A nanobody on the helical face of a bacterial thioesterase, edit by edit

The surface covered by the binder in this talk was a mostly helical face of a bacterial thioesterase, an enzyme of the family that cleaves thioester bonds. It had a greasy side, with W21, L36 and L43, and a charged and polar side, with D35, Q39, E42, R47 and Q52. Y13 sat on a neighboring strand, and L122 lay in a loop at the edge.

The target sequence was: MNSSPTTMPFQAYEAVVSDDWIDLNDHLNARYYGDLIYQAHELLSVRLGFDQAYVDATQHSKVVAESHLRYEREIRRGARIGVRSWLLAVDDKRLHFAHELLDLTGGFRAAFAEQLDLHVDLTARRVAPMPVALRDRLAALAETGRVAAGAAALPVGGAVRGVTI

The binder was a nanobody, a single antibody domain that reaches its target mainly through three loops, CDR1, CDR2 and CDR3. Residues in both chains are numbered sequentially along the sequences shown, not by an antibody scheme.

The starting binder sequence was: QVQLVETGGGLVQAGGSLRLSCVASGGISSFKSMGWFRQAPGKERDFVAGINLKLGITYYQDSVKGRFTISRDNAKNTVYLQMNSLKPEDTAVYYCKAADGPLSSGFGSRDVWGRGTLVTVSS

Co-folded model of the target and the binder:
Amino acid sequence: MNSSPTTMPFQAYEAVVSDDWIDLNDHLNARYYGDLIYQAHELLSVRLGFDQAYVDATQHSKVVAESHLRYEREIRRGARIGVRSWLLAVDDKRLHFAHELLDLTGGFRAAFAEQLDLHVDLTARRVAPMPVALRDRLAALAETGRVAAGAAALPVGGAVRGVTI
Amino acid sequence: QVQLVETGGGLVQAGGSLRLSCVASGGISSFKSMGWFRQAPGKERDFVAGINLKLGITYYQDSVKGRFTISRDNAKNTVYLQMNSLKPEDTAVYYCKAADGPLSSGFGSRDVWGRGTLVTVSS
Repeated sequence: MNSSPTTMPFQAYEAVVSDDWIDLNDHLNARYYGDLIYQAHELLSVRLGFDQAYVDATQHSKVVAESHLRYEREIRRGARIGVRSWLLAVDDKRLHFAHELLDLTGGFRAAFAEQLDLHVDLTARRVAPMPVALRDRLAALAETGRVAAGAAALPVGGAVRGVTI
Repeated sequence: QVQLVETGGGLVQAGGSLRLSCVASGGISSFKSMGWFRQAPGKERDFVAGINLKLGITYYQDSVKGRFTISRDNAKNTVYLQMNSLKPEDTAVYYCKAADGPLSSGFGSRDVWGRGTLVTVSS
């Protein structure tokens, strides 16, 4: 795969809030905050190597085990938004992420999420360790993610279980 | 019961364009995402482009950004891949996928694949 190096925070995408997403109060309906963050999580996951080719070759994947989403501020109709994402920690079986949903028009964070994923063997239907080469590459990237998260003063820690940062 | 039928493949010279179509018989309302994958001989099936059907957000593998565009027509239950500035390394069988979750998960209970359409780019 021939791609640019992944940097932290990962800048998943930008979009303009669609009129289809608006509630009766002219704000982004709360049901879409999670959807927007999850789309960024999927994009980062693919960038990290958790894609169809990985599943085809190994019969392994990762699945969401825990998620915590904090709704911080309302987003108005027509706002430009973006999502920033960090890989914060990886061990043999677990991956810890943080995500920010940003209102770029207003210049503020609208939501913050932490997420714990587990690496799984899809055939055995159980948690399984990552291949060592993958785990080591992701652990190195997570070190840069922790540095970037510290520089951004992210409120990371305690929201999800199972990974020592 | 959803079937995906790809059309639009064929032979094209480098620098040319093709537009692939994927028609979802039985509708697309139960799926969260659709996209395109490709498989060159002897290689794994690679992601090319995807669309979140709820949000309309599109995303691409780096090697095709700026050259390929995914789009949809909800009234026709169709997803398109416009492929411009084609290169010999784009030669592959292109598959449409629809998923009830992320395209990258690989094992959704209702994930559906098309049968593929061959794109050959000659130098």

Every structure and every verdict here was computed by a prediction model; none was measured at the bench.

In the starting model, CDR2 did much of the work. The binder's L55 lay against W21, Y32, D35 and L36, K54 paired its positive charge with D35, N52 hydrogen-bonded to Q39, and Y59 covered Q39 and L43. From CDR3, P102 met Y38 and E42, while F107 rested on L122. This was the first template, and each mutant was compared with the template of its moment.

The first mutant carried K32R in CDR1 and S104L in CDR3. It was predicted to bind more tightly than the template. K32 had no steady partner, and R32 only grazed the target's Y38. S104 had made passing contacts around E42, V46 and Q52; L104 settled against V46, and its backbone hydrogen-bonded with the backbone of Q52. The likely reason is that a greasy side chain suits V46 better than a small polar one, though the two edits were not separated. R32 and L104 both entered the template.

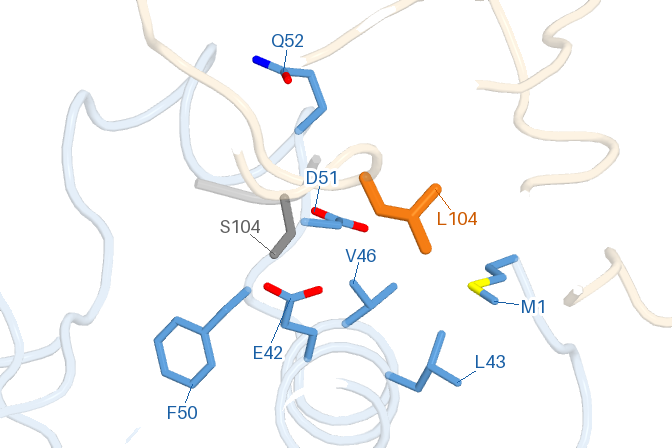
Close-up of S104L, with the old side chain in gray, the new one in orange and target residues M1, E42, L43, V46, F50, D51 and Q52 in blue. Throughout, dashed lines are the polar contacts of just the one model drawn; the text goes by what most predictions agree on, which may be fewer bonds.

Next came I57M in CDR2 together with L104K in CDR3. This pair was computed to be strongly unfavorable, and the template stayed as it was. M57 kept the contact with Y13 and found W21, but no longer met Q39. K104 still touched V46 and added E42, yet the whole binder shifted in its pose. A charged lysine in a spot that leucine had filled beside V46 may have been costly, although I57M could have contributed.

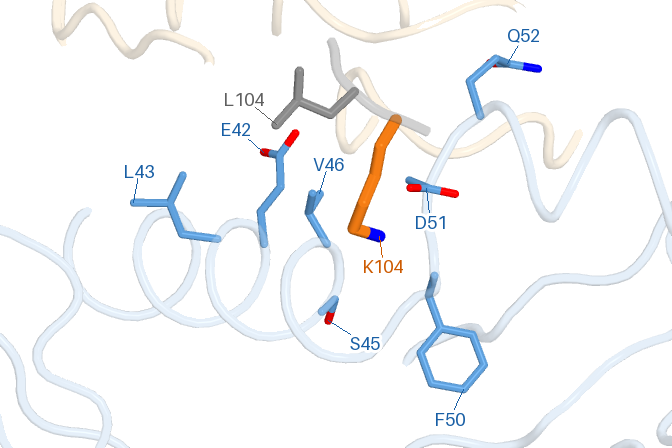
Close-up of L104K, with target residues E42, L43, S45, V46, F50, D51 and Q52.

Another mutant joined L55N in CDR2 to S105E in CDR3. Predicted binding was far weaker, so neither edit was kept. In the template, L55 lay on W21, D35 and L36, and S105 leaned on D51. With both replaced, the model could not place the binder with any confidence, so there were no new contacts to read. Swapping a greasy leucine for polar asparagine beside W21 and L36 is one plausible cause, but the glutamate cannot be excluded.

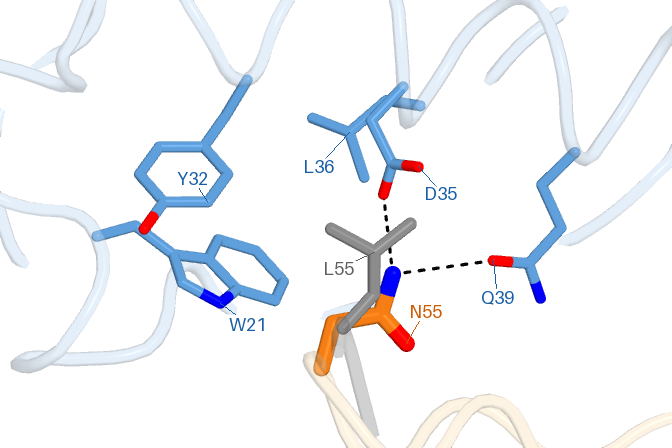
Close-up of L55N, with target residues W21, Y32, D35, L36 and Q39.

S105A and D111S, both in CDR3, were then made together. The mutant was predicted to bind far more tightly than the template. A105 made only light contacts with F50, D51, Q52 and V55, where S105 had rested on D51. Residue 111 had no steady target contact before or after. Elsewhere, I57 reached L36, and D62, in the framework, formed a salt bridge with R47. Those gains fit the outcome, but they do not show which edit brought them. The template now held A105 and S111 as well as R32 and L104.

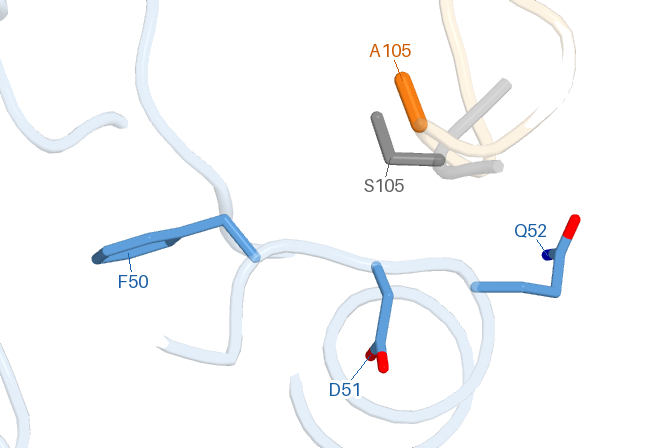
Close-up of S105A, with target residues F50, D51 and Q52.

L104I was tested alone. It was computed to be unfavorable by a large margin, and L104 remained. This is a telling case, because I104 still packed against V46 and even showed a backbone-to-backbone hydrogen bond with Q52. Away from the edit, I57 lost L36, and the backbone of G106 switched its hydrogen bond from Q52 to S61. Leucine and isoleucine are equally greasy but branch differently, so side-chain shape probably mattered here.

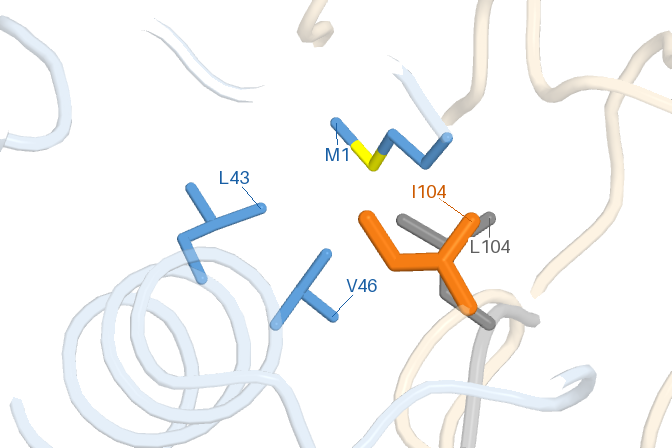
Close-up of L104I, with target residues M1, L43 and V46.

The next mutant placed G101Y and A105S in CDR3. Compared with the template, it was predicted to bind much more weakly, and both edits were dropped. Neither G101 nor Y101 had a steady partner on the target. S105 brushed the same residues as A105, plus V46. The one clear loss was I57's contact with L36, in a different loop. These contacts do not account for so large a drop, nor do they say which edit was behind it.

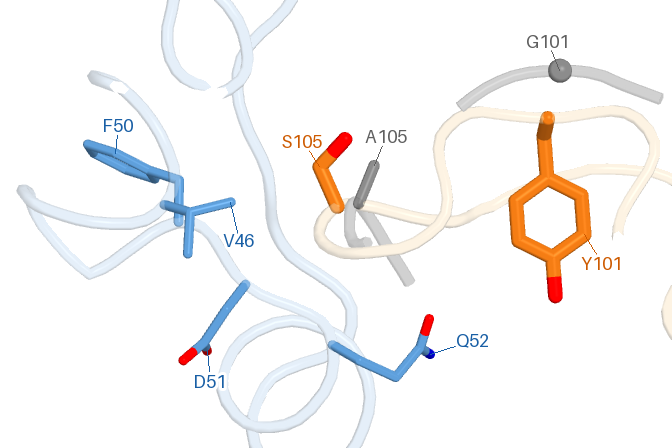
Close-up of G101Y and A105S, with target residues V46, F50, D51 and Q52.

L103F and L104Q changed two neighbors in CDR3. The pair was computed to be highly unfavorable, leaving the template untouched. The backbone of L103 had hydrogen-bonded to E42; F103 only grazed E42 and Q52. Q104 left V46 and leaned on D51 instead. New contacts did appear, including R32 with Y38 and K54 with D35, but I57 lost L36 and D62 lost a hydrogen bond to S4. A polar glutamine is a poor match for V46, which may be part of the story.

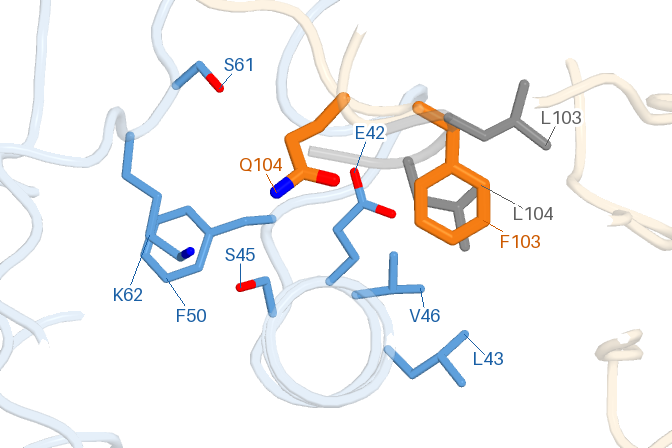
Close-up of L103F and L104Q, the old binder laid onto the new pose, with target residues E42, L43, S45, V46, F50, S61 and K62.

In CDR1, S33D was made by itself. The mutant was predicted to bind more tightly than the template. Neither S33 nor D33 had a steady contact with the target, and the model actually lost some links elsewhere: K54 gave up its salt bridge with D35 and its contact with Y32, and the backbone of G106 no longer hydrogen-bonded to Q52. The contacts therefore leave the improvement unexplained. D33 joined the template.

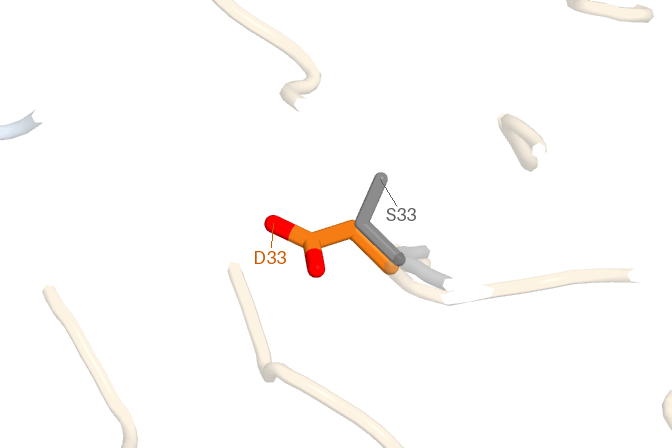
Close-up of S33D, with no target residue close enough to be drawn.

N52R and L55V came next, both in CDR2. Predicted binding became far weaker, and the template kept N52 and L55. On paper, R52 looked attractive: it held the hydrogen bond to Q39 and added a salt bridge with D35. V55, however, touched only W21, where L55 had also covered D35 and L36. The shorter valine may have filled the greasy surface less well, outweighing the new charge pair, but the edits were not tested apart.

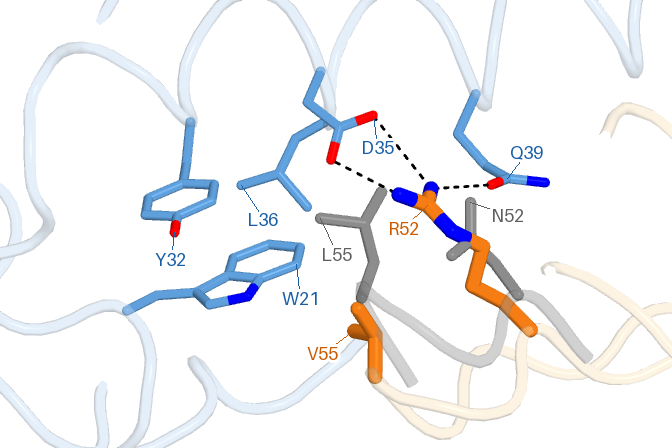
Close-up of N52R and L55V, with target residues W21, Y32, D35, L36 and Q39.

A gentler-looking pair followed, R32K in CDR1 and Y59F in CDR2. It too was computed to be unfavorable, and by a wide margin, so R32 and Y59 stayed. K32 preserved the salt bridge that R32 made with E42. F59 still packed on L43 and added M1, while K54 regained its salt bridge with D35. D33 did now sit near the like charge of E42, but the contacts as a whole give no clear reason for the size of the loss.

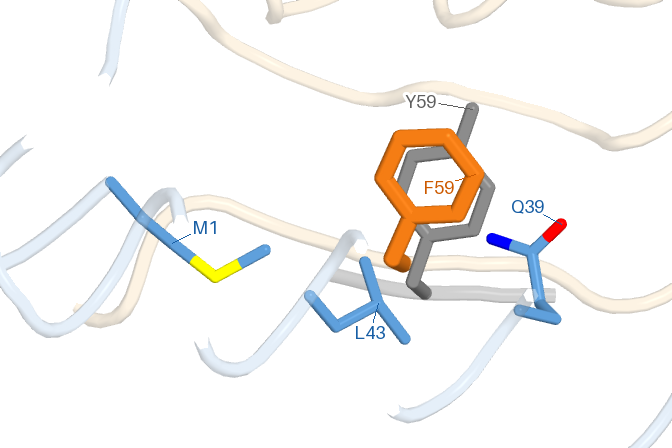
Close-up of Y59F, with target residues M1, Q39 and L43.

Y59P in CDR2 was combined with F107L in CDR3. The mutant was predicted to bind much more weakly than the template, which carried on unchanged. P59 still touched L43, and L107 kept V63 and L122 but lost S61. The binder also shifted as a whole, and the backbone pairing between L104 and Q52 disappeared. Both edits removed an aromatic ring, a plausible shared weakness, though the shift makes individual contacts hard to weigh.

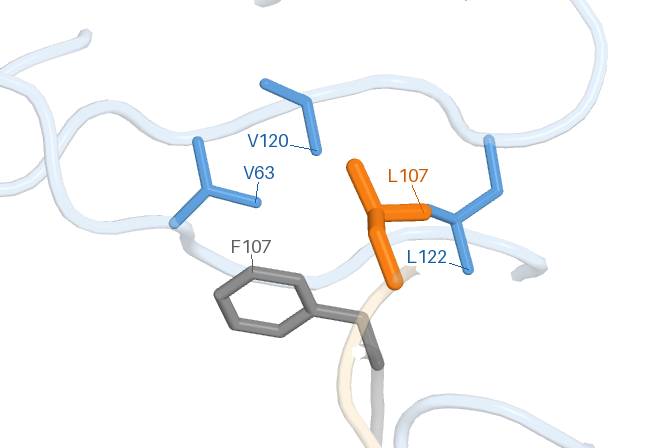
Close-up of F107L, the old binder laid onto the new pose, with target residues V63, V120 and L122.

Still in CDR3, P102R was paired with F107I. This mutant was predicted to bind more weakly, though the drop was less severe than for many others, and neither edit was adopted. R102 gained a salt bridge with E42 and a hydrogen bond to Y38. I107 kept only L122, whereas F107 had also covered S61 and V63. The smaller, non-aromatic side chain may have cost more than the charge pair returned.

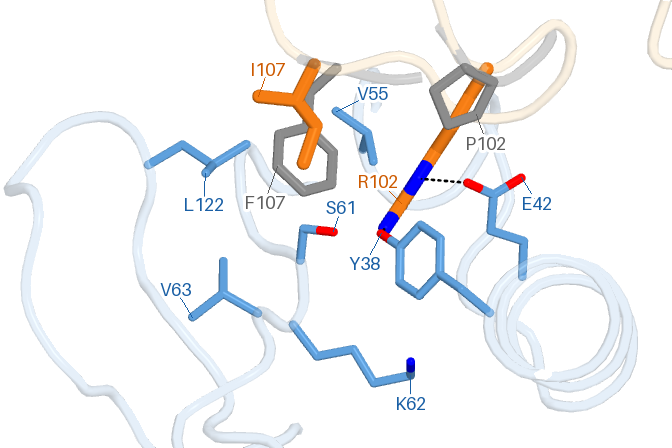
Close-up of P102R and F107I, with target residues Y38, E42, V55, S61, K62, V63 and L122.

L104M and F107L formed another CDR3 pair. They were computed to be unfavorable, again by a moderate margin, and the template held. M104 kept V46 and the backbone pairing with Q52, and added M1. L107 held S61 and L122 but lost V63. With position 104 well supplied with contacts, the reduced coverage at 107 is the more visible change, though not a proven cause.

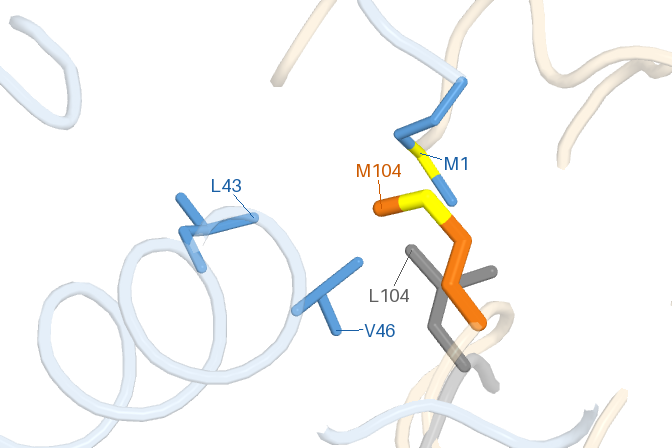
Close-up of L104M, with target residues M1, L43 and V46.

P102Y was then made with L104I. Predicted binding was far weaker, and the template kept P102 and L104. Y102 contacted Y38 as well as E42, and I104 kept V46 and the backbone pairing with Q52 while its backbone also hydrogen-bonded to E42. By contacts alone, this looked like a gain. Yet L104I had been strongly unfavorable on its own in an earlier template, so the isoleucine is a reasonable suspect; the part played by Y102 stays unknown.

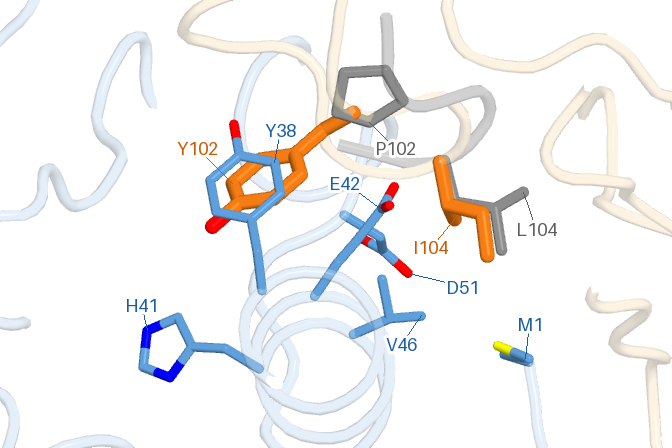
Close-up of P102Y and L104I, with target residues M1, Y38, H41, E42, V46 and D51.

Y59K was a single edit in CDR2. It was computed to be unfavorable by a large margin, and Y59 remained. The tyrosine had packed on L43; with lysine there, the model found no pose it could trust. Replacing an aromatic ring with a flexible charged chain beside greasy L43 probably explains some of this, and here no second edit shares the blame.

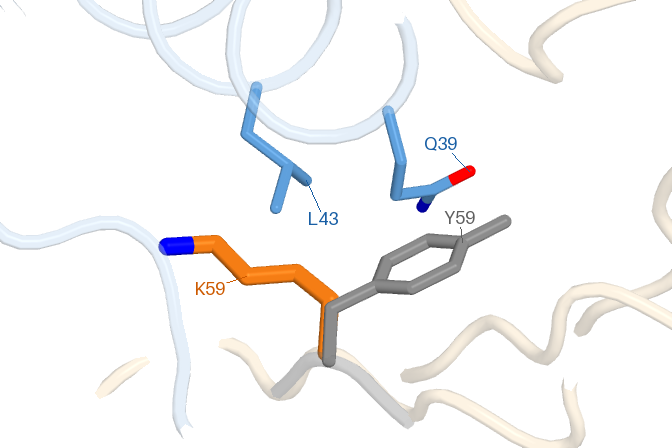
Close-up of Y59K, with target residues Q39 and L43.

N52K in CDR2 was joined to F107M in CDR3. Against the template, the mutant was predicted to bind far more weakly, and both edits were set aside. K52 kept the hydrogen bond to Q39 and gained a salt bridge with E42, while K54 recovered its own with D35. M107 kept L122 but lost S61 and V63. Once more, added charge pairs did not rescue the prediction, and the lost aromatic coverage is a possible reason.

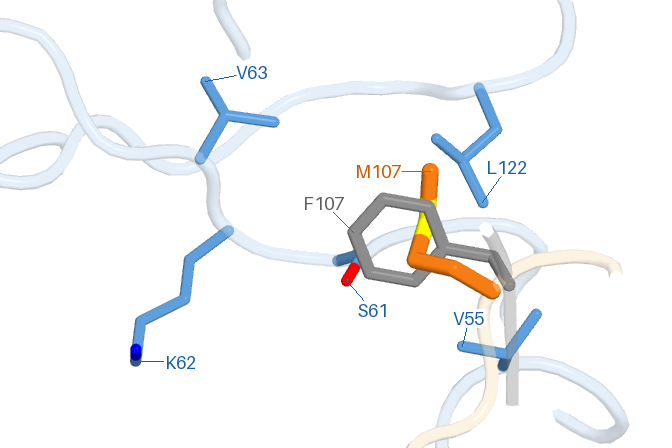
Close-up of F107M, with target residues V55, S61, K62, V63 and L122.

The best design overall was therefore the template that had stood since S33D, carrying K32R, S33D, S104L, S105A and D111S. It was predicted to bind far more tightly than the starting nanobody, with a confidently modelled interface.

The sequence of that best design was: QVQLVETGGGLVQAGGSLRLSCVASGGISSFRDMGWFRQAPGKERDFVAGINLKLGITYYQDSVKGRFTISRDNAKNTVYLQMNSLKPEDTAVYYCKAADGPLLAGFGSRSVWGRGTLVTVSS

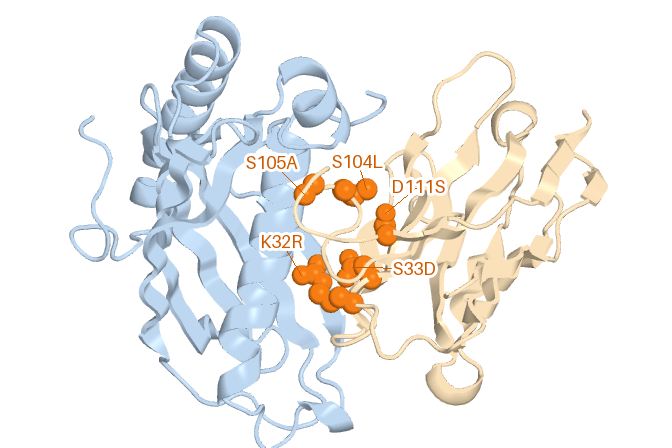
The whole final complex, with the target in pale blue, the binder in pale orange and the side chains that differ from the start as orange spheres.

What, then, did this target want from a binder? The predictions favored leucine at 104, against V46. Isoleucine was unfavorable there even alone, and lysine, glutamine and methionine did no better in pairs. They favored tyrosine at 59, over L43: lysine failed alone, phenylalanine and proline in company. At 107, a phenylalanine across S61, V63 and L122 outdid leucine, isoleucine and methionine, though always with a second edit present. At 55, leucine on W21, D35 and L36 looked better than asparagine or valine, with the same caution.

Around that greasy core, the favored design used R32 to meet E42, N52 to meet Q39, and D62 to meet R47. Small alanine at 105 looked preferable to serine or glutamate, but was never isolated. D33 was favored without a contact to explain it. The predictions advise against trading the greasy or aromatic contacts for extra charge: new salt bridges from positions 52 and 102 never came with a better prediction. They also warn that a longer list of contacts is not, by itself, a sign of a better design.